# Designing a minibinder for YbeY

How can a small protein satisfy an exposed strand edge, aromatic patches and acidic loops all at once? This site on the endoribonuclease YbeY of Lactobacillus helveticus sets nonpolar surface beside polar groups that are costly to take out of water.

Target sequence: MDPIDVTYHDEVGFLDDKNRNWQDWIMKLLLLAKKEIGKDNNLEMSINFVDEDRSHEINLKYRDKDRPTDVISFAIEDGEDAIDLSVFEDDPDFQEDIGDLFMCPSVIKRHSKEYGTGFDREFGYTVVHGFLHLNGYDHIKPDEAKEMFGIQGKVLEECGLPLYPDQLDEGRGK

Starting binder: MRAAELSPAQQEALALLLSGELRSMSGLERIEELAALGYEIKVFDHDPDTREQERREFYGIDR

Co-folded model of the target and the binder:
Amino acid sequence: MDPIDVTYHDEVGFLDDKNRNWQDWIMKLLLLAKKEIGKDNNLEMSINFVDEDRSHEINLKYRDKDRPTDVISFAIEDGEDAIDLSVFEDDPDFQEDIGDLFMCPSVIKRHSKEYGTGFDREFGYTVVHGFLHLNGYDHIKPDEAKEMFGIQGKVLEECGLPLYPDQLDEGRGK
Amino acid sequence: MRAAELSPAQQEALALLLSGELRSMSGLERIEELAALGYEIKVFDHDPDTREQERREFYGIDR
């Protein structure tokens, strides 16, 4: 049983890259993030690759934002009326469904140029950011933001692709 | 809550969940079925203001 079972819905053919196994790299990033947040149970999620028109449509419908974006995260949370599935938590095959990411590679590419990060760093950052949202992390409060941003940075550093490599030297003066 | 107390729509959504069929549905279709089961879906976009905050406050980048 994989610790994270990812289902892909690729509307744009992003994964058809014969020179790069993006799915292996996504799994490496997600497993490191899962370990860093200390989540021990098995997870399942979906990643949807969409074009800008589709990203725009979704962002407008669900966030009232009239623009495309690099990732939209749909996190599944228990509501007051949710059916209680706690009896399944002891099953070793149980997988918690944490939700869906809608990623737009063309927007990620545009952001990578705008921020000077390069596509691989920007893509990895975007995947980890969305995954943390699916696991209940947010950045509204300063303490939460520091924790979430710190996890993102650590995961990318461990993968050898820190988001802003020139900024890492400030912490090494011990 | 017992199964006999679920609405027909809730019974149908539960059957889809237990069979694993929700995994093969598109994300938006899945979300509609999960809502019928009473799950809440919290939606996050990647707000440019958040990215600017992160750059300034966590990475010390002024631009």

All structures and outcomes here are computed, and none has been tested experimentally.

The starting binder pairs its strand with the target's Val71–Glu77 strand and rests helices on either side. Each step makes substitutions in the parent, the best binder so far. Residues belong to the binder unless marked as the target's.

## Step 1: Glu40→Lys, Phe44→Arg

What do two positive charges on the strand do?

Prediction: Together they are neutral, and the parent stays. Lys40 removes a like-charge pairing with target Glu77. Arg44 keeps phenylalanine's contact with target His133 and adds a salt bridge to target Asp138, yet these attractive contacts bring no net gain.

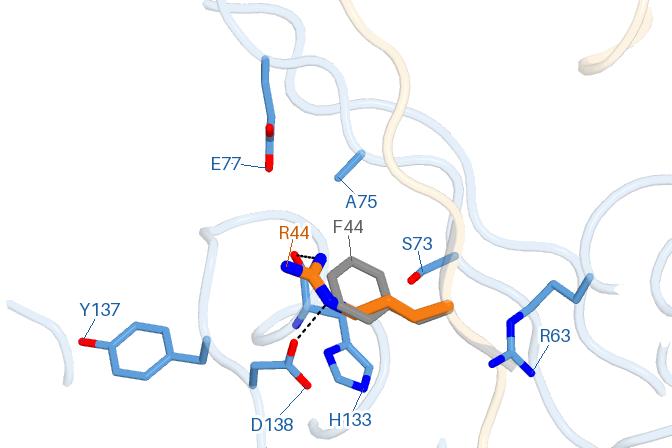
Phe44→Arg near target His133 and Asp138, with the old side chain gray, the new one orange and target residues blue. Here and below, any dashes link polar atoms that lie close in one sampled model; the description keeps to bonds found in a majority of the models.

## Step 2: Asp45→Ala, Glu52→Arg, Arg55→Leu

What if two charges go and another is reversed?

Prediction: This design ranks lower. Ala45 gives up salt bridges to target Arg63 and Arg67, and Leu55 loses a hydrogen bond to target Tyr164, while Arg52 pairs with target Glu114. No single substitution can be blamed.

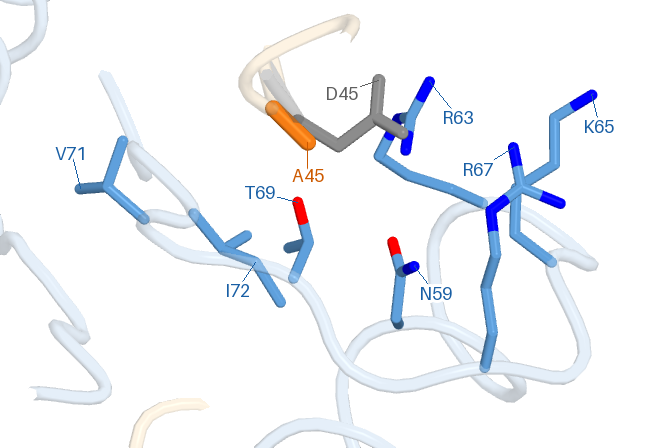
Asp45→Ala beside target Arg63, Arg67 and Ile72.

## Step 3: Met25→Ala, Phe44→Gln, His46→Asn

Can amides replace two strand rings while a loop residue shrinks?

Prediction: The set is deleterious, and the binder cannot be placed reliably. The parent's rings meet target His133, Tyr125 and His129; losing those contacts may matter, but the cause is unresolved.

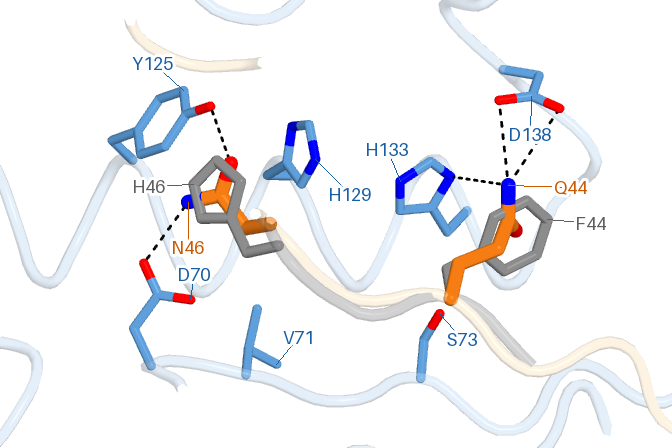
His46→Asn and Phe44→Gln with target Tyr125, His129 and His133.

## Step 4: Met25→Asn, Asp45→Trp, Arg55→Leu

How does a set that puts a large ring on the strand fare?

Prediction: Modelled affinity is about the same. Trp45 trades salt bridges for contact along target Asn59, Arg63, Lys65 and Arg67. That may offset the hydrogen bonds to target His9 and Tyr164 lost at the other two positions.

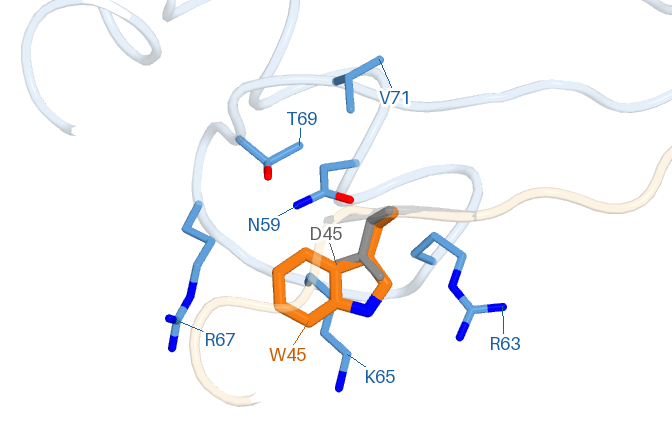
Asp45→Trp among target Asn59, Arg63, Lys65 and Arg67.

## Step 5: Leu14→Gly, Phe44→Asn

What follows from removing two hydrophobic side chains?

Prediction: The rank hardly moves. Leu14 has no steady target contact to lose, and Asn44 keeps the backbone hydrogen bond to target Ser73, suggesting that strand pairing needs no ring here.

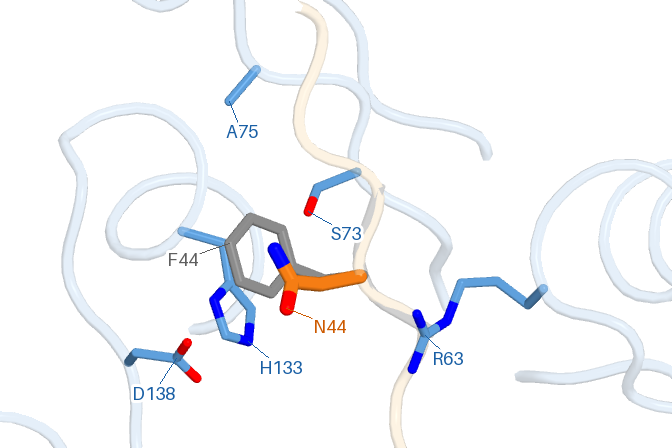
Phe44→Asn near target Ser73 and His133.

## Step 6: Phe44→Tyr, Asp45→Ala

What if the ring gains a hydroxyl and its neighbour loses a carboxylate?

Prediction: The pair is neutral. Tyr44 additionally reaches target Ala75 and Asp138, while Ala45 still touches target Arg63. The aspartate's salt bridges seem dispensable, unless tyrosine compensates.

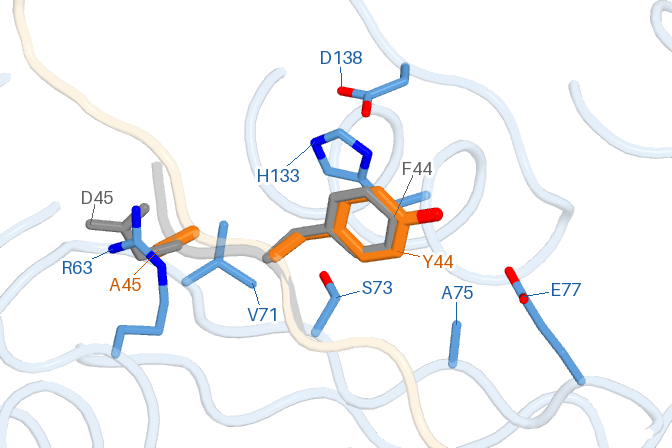
Phe44→Tyr and Asp45→Ala with target Arg63, Ala75 and Asp138.

## Step 7: Glu40→Leu, Asp45→Gln

How does the strand fare without these two acids?

Prediction: Computed affinity is slightly lower. Leu40 lies against target Glu77, and Gln45 exchanges salt bridges for contacts with target Asn59 and Lys65. Since other designs tolerate losing those bridges, the contacts give no clear explanation.

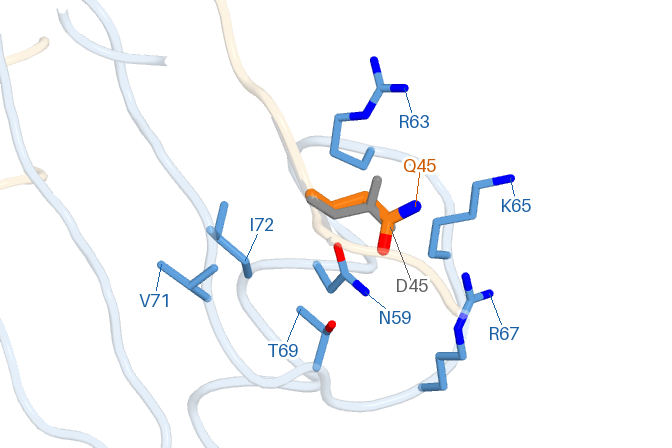
Asp45→Gln near target Asn59, Arg63 and Lys65.

## Step 8: Arg55→Leu

What does this substitution do alone?

Prediction: It is neutral. Leucine keeps contact with target Tyr115 but drops the hydrogen bond to target Tyr164, so that bond probably contributes little.

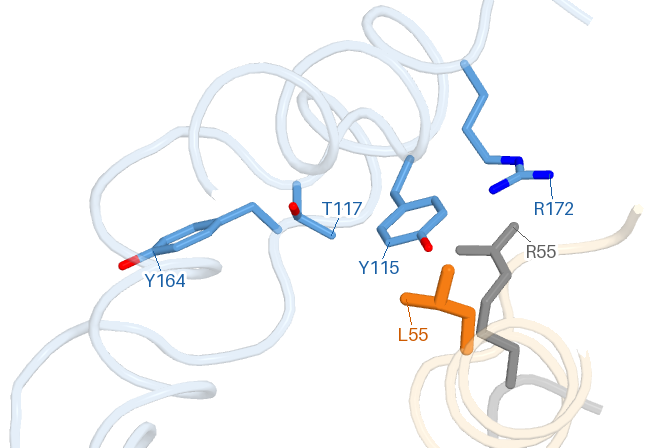
Arg55→Leu beside target Tyr115 and Tyr164.

## Step 9: Arg30→Tyr, Glu54→Gln

Can uncharged polar groups replace two helix charges?

Prediction: The pair is expected to weaken binding, and no dependable placement emerges. In the parent, Arg30 bridges target Asp97 and Asp100, and Glu54 hydrogen-bonds to target Tyr125 and Gln152. Disturbing either network could be responsible.

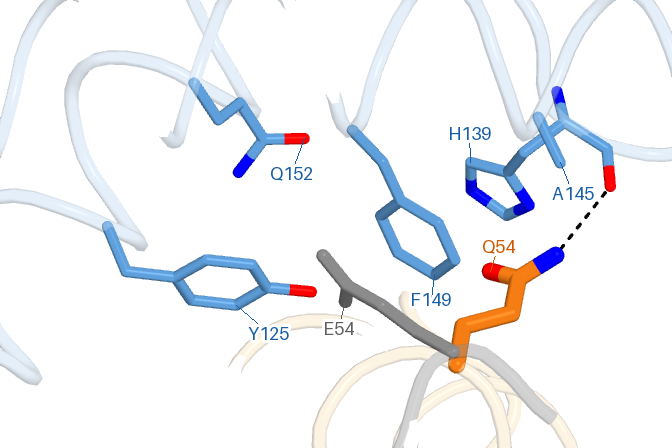
Glu54→Gln with target Tyr125, Phe149 and Gln152.

## Step 10: Gly27→Ile

What happens when a helix glycine gains a branched side chain?

Prediction: Modelled affinity is higher, and this design becomes the parent. Glycine only grazes the target, whereas isoleucine nestles against target Tyr62, Phe74 and Phe102. Burying this aromatic patch probably explains the gain, even though neighbouring Leu28 gives up contacts there.

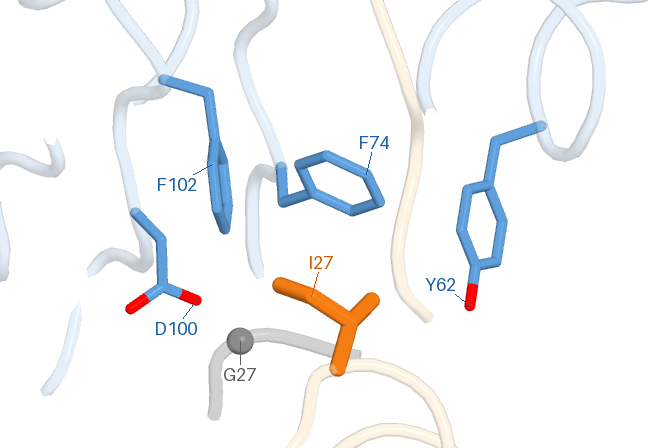
Gly27→Ile with target Tyr62, Phe74 and Phe102, the old binder overlaid on the new pose.

## Step 11: Tyr39→Phe, Glu40→Lys

What about removing a hydroxyl and reversing the adjacent charge?

Prediction: The pair is slightly beneficial, and both are carried forward. Phe39 keeps the ring's contacts, including target Ile76, Ile83 and Leu85, but loses a hydrogen bond to the target backbone. Lys40 retains backbone pairing with target Glu77 and may suit the acidic surroundings. Their contributions cannot be separated.

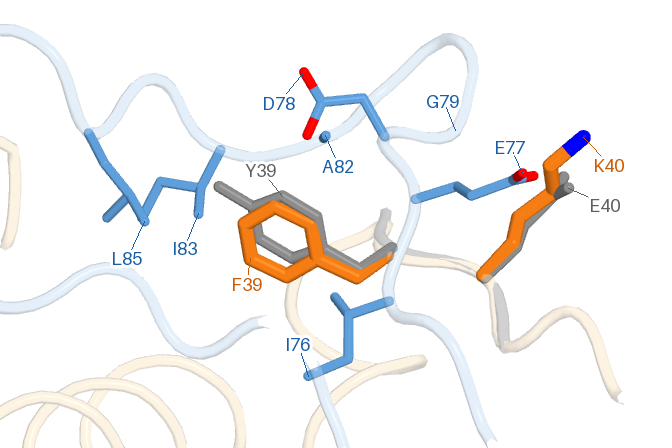
Tyr39→Phe and Glu40→Lys along target Ile76, Glu77, Ile83 and Leu85.

## Step 12: Lys40→Tyr, Val43→Trp

How does the strand respond to two more aromatics?

Prediction: The design ranks lower. Tyr40 adds a hydrogen bond to target Glu77, and Trp43 adds target Ile72 to valine's partners, target Tyr62, Arg63 and Phe74. Crowding or the lost positive charge might outweigh these additions.

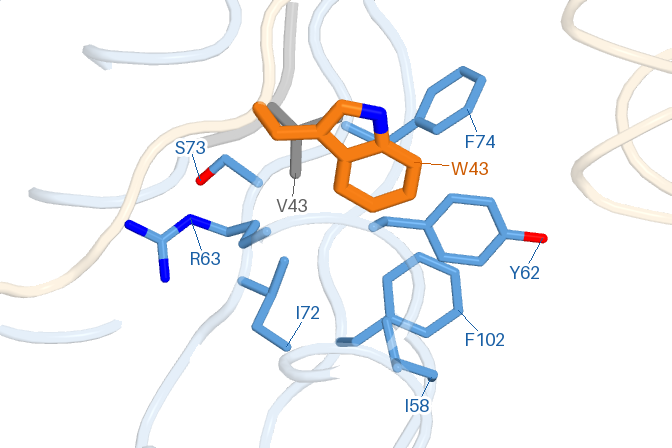
Val43→Trp among target Tyr62, Arg63, Ile72 and Phe74.

## Step 13: His46→Trp

Does a larger ring suit this end of the strand?

Prediction: Tryptophan is expected to weaken binding. It stays against target Tyr125 and His129 and reaches target Thr126, but loses histidine's hydrogen bonds to target Asp70 and Tyr125. Extra bulk without those polar partnerships probably fits poorly.

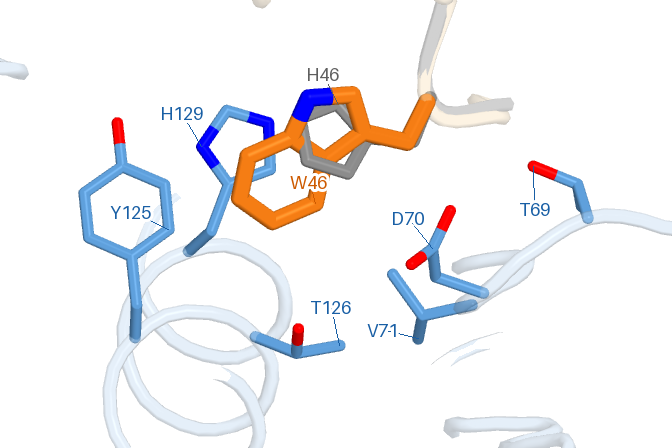
His46→Trp near target Asp70, Tyr125, Thr126 and His129.

## Step 14: Leu28→Ser, Phe44→Arg, Asp45→Ala

What happens when two familiar strand substitutions join a smaller helix residue?

Prediction: The trio is expected to strengthen binding and gives the new parent. Arg44 replaces ring contacts with salt bridges to target Glu77 and Asp138 and a hydrogen bond to the backbone of target His133. Ala45 trades its salt bridges for a fit against target Arg63 and Ile72. Ser28, like the parent's leucine, only brushes target Tyr62.

Both strand substitutions appear earlier in neutral designs, so the gain may depend on their combination, on Ser28 or on the changed parent.

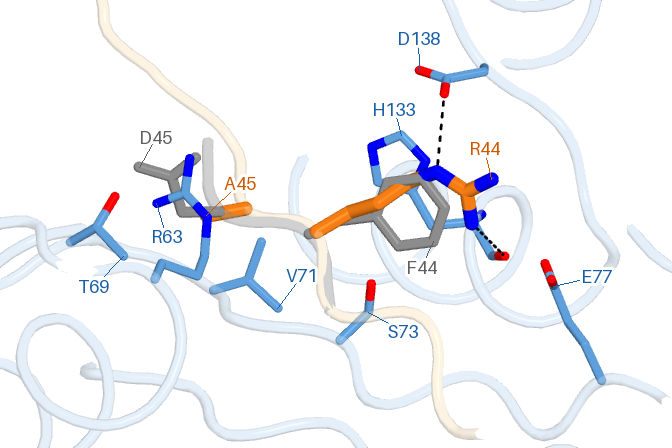
Phe44→Arg and Asp45→Ala with target Arg63, Glu77, His133 and Asp138.

## Step 15: Arg2→Ile

Does a nonpolar residue near the amino terminus matter?

Prediction: Computed affinity is essentially unchanged. Ile2 meets target Ile83, where arginine has no lasting partner, but Ile27 loses contact with target Tyr62. The changes may cancel.

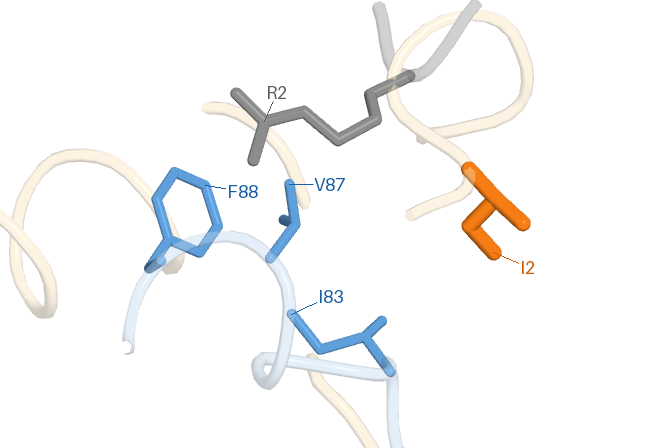
Arg2→Ile near target Ile83, Val87 and Phe88.

## Step 16: Leu14→Phe, His46→Val

What if a helix gains a ring while the strand loses one?

Prediction: The design ranks level with the parent, which stays. Phe14 engages target Ile83 and Phe88 more fully than leucine. Val46 loses histidine's side-chain hydrogen bonds but keeps backbone pairing with target Val71. Either a compact residue suffices here or Phe14 offsets a loss.

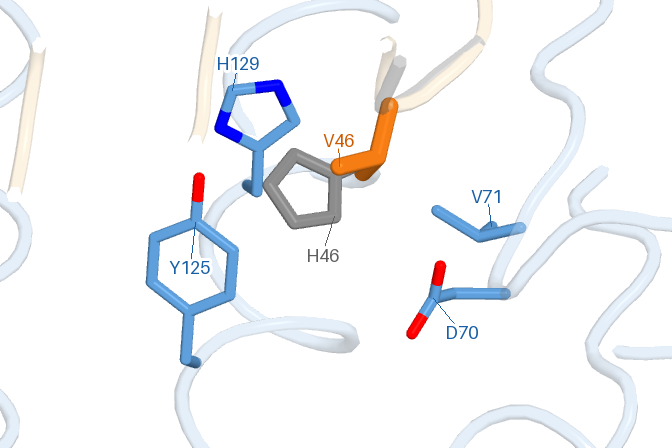
His46→Val beside target Asp70, Val71, Tyr125 and His129.

## Step 17: Ala3→Ile, Glu52→Arg

How does a larger nonpolar residue combine with a distant charge reversal?

Prediction: The pair ranks slightly higher, and both are kept. Unlike alanine, Ile3 settles against target Ile83 and Phe88. Position 52 has no steady target contact before or after. The new hydrophobic contact is a plausible contributor, but a longer-range charge effect cannot be excluded.

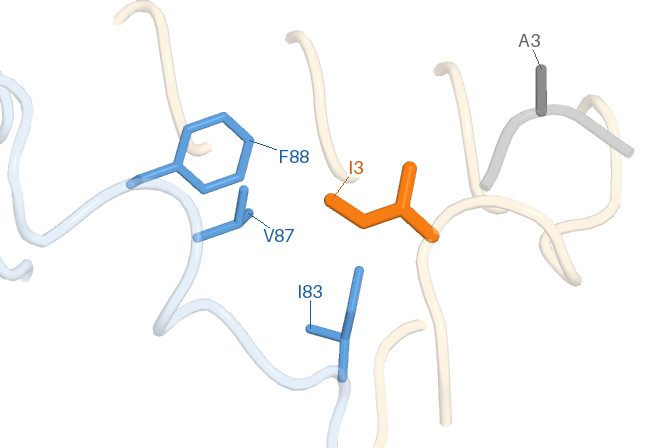
Ala3→Ile with target Ile83 and Phe88, the old binder overlaid on the new pose.

## What this target wants from a binder

The best design overall: MRIAELSPAQQEALALLLSGELRSMSISERIEELAALGFKIKVRAHDPDTRRQERREFYGIDR

It carries Ala3→Ile, Gly27→Ile, Leu28→Ser, Tyr39→Phe, Glu40→Lys, Phe44→Arg, Asp45→Ala and Glu52→Arg. It ranks far higher than the start, and its interface is predicted with moderate confidence.

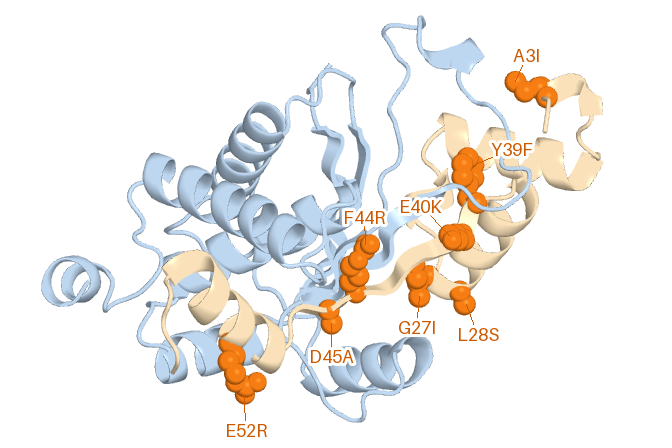
The final complex, with the target pale blue, the binder pale orange and side chains that differ from the start as orange spheres.

The predictions favor a binder strand whose positions 40, 42, 44 and 46 pair with the target backbone, flanked by nonpolar side chains. The clearest single gain is isoleucine at 27, against target Tyr62, Phe74 and Phe102. Phe39 and Ile3 cover the region around target Ile83, though each arrives with a second substitution.

The favored design also offers positive charges to target acids: Arg30 to target Asp97 and Asp100, and Arg44, accompanied by a small Ala45, to target Glu77 and Asp138. It keeps His46 and Glu54 beside target Tyr125.

The predictions disfavor tryptophan at 46 and, as combinations, Tyr40 with Trp43, Tyr30 with Gln54, and amides at 44 and 46 with Ala25. Along the strand, they favor fit over bulk, since extra contacts alone do not assure higher predicted affinity.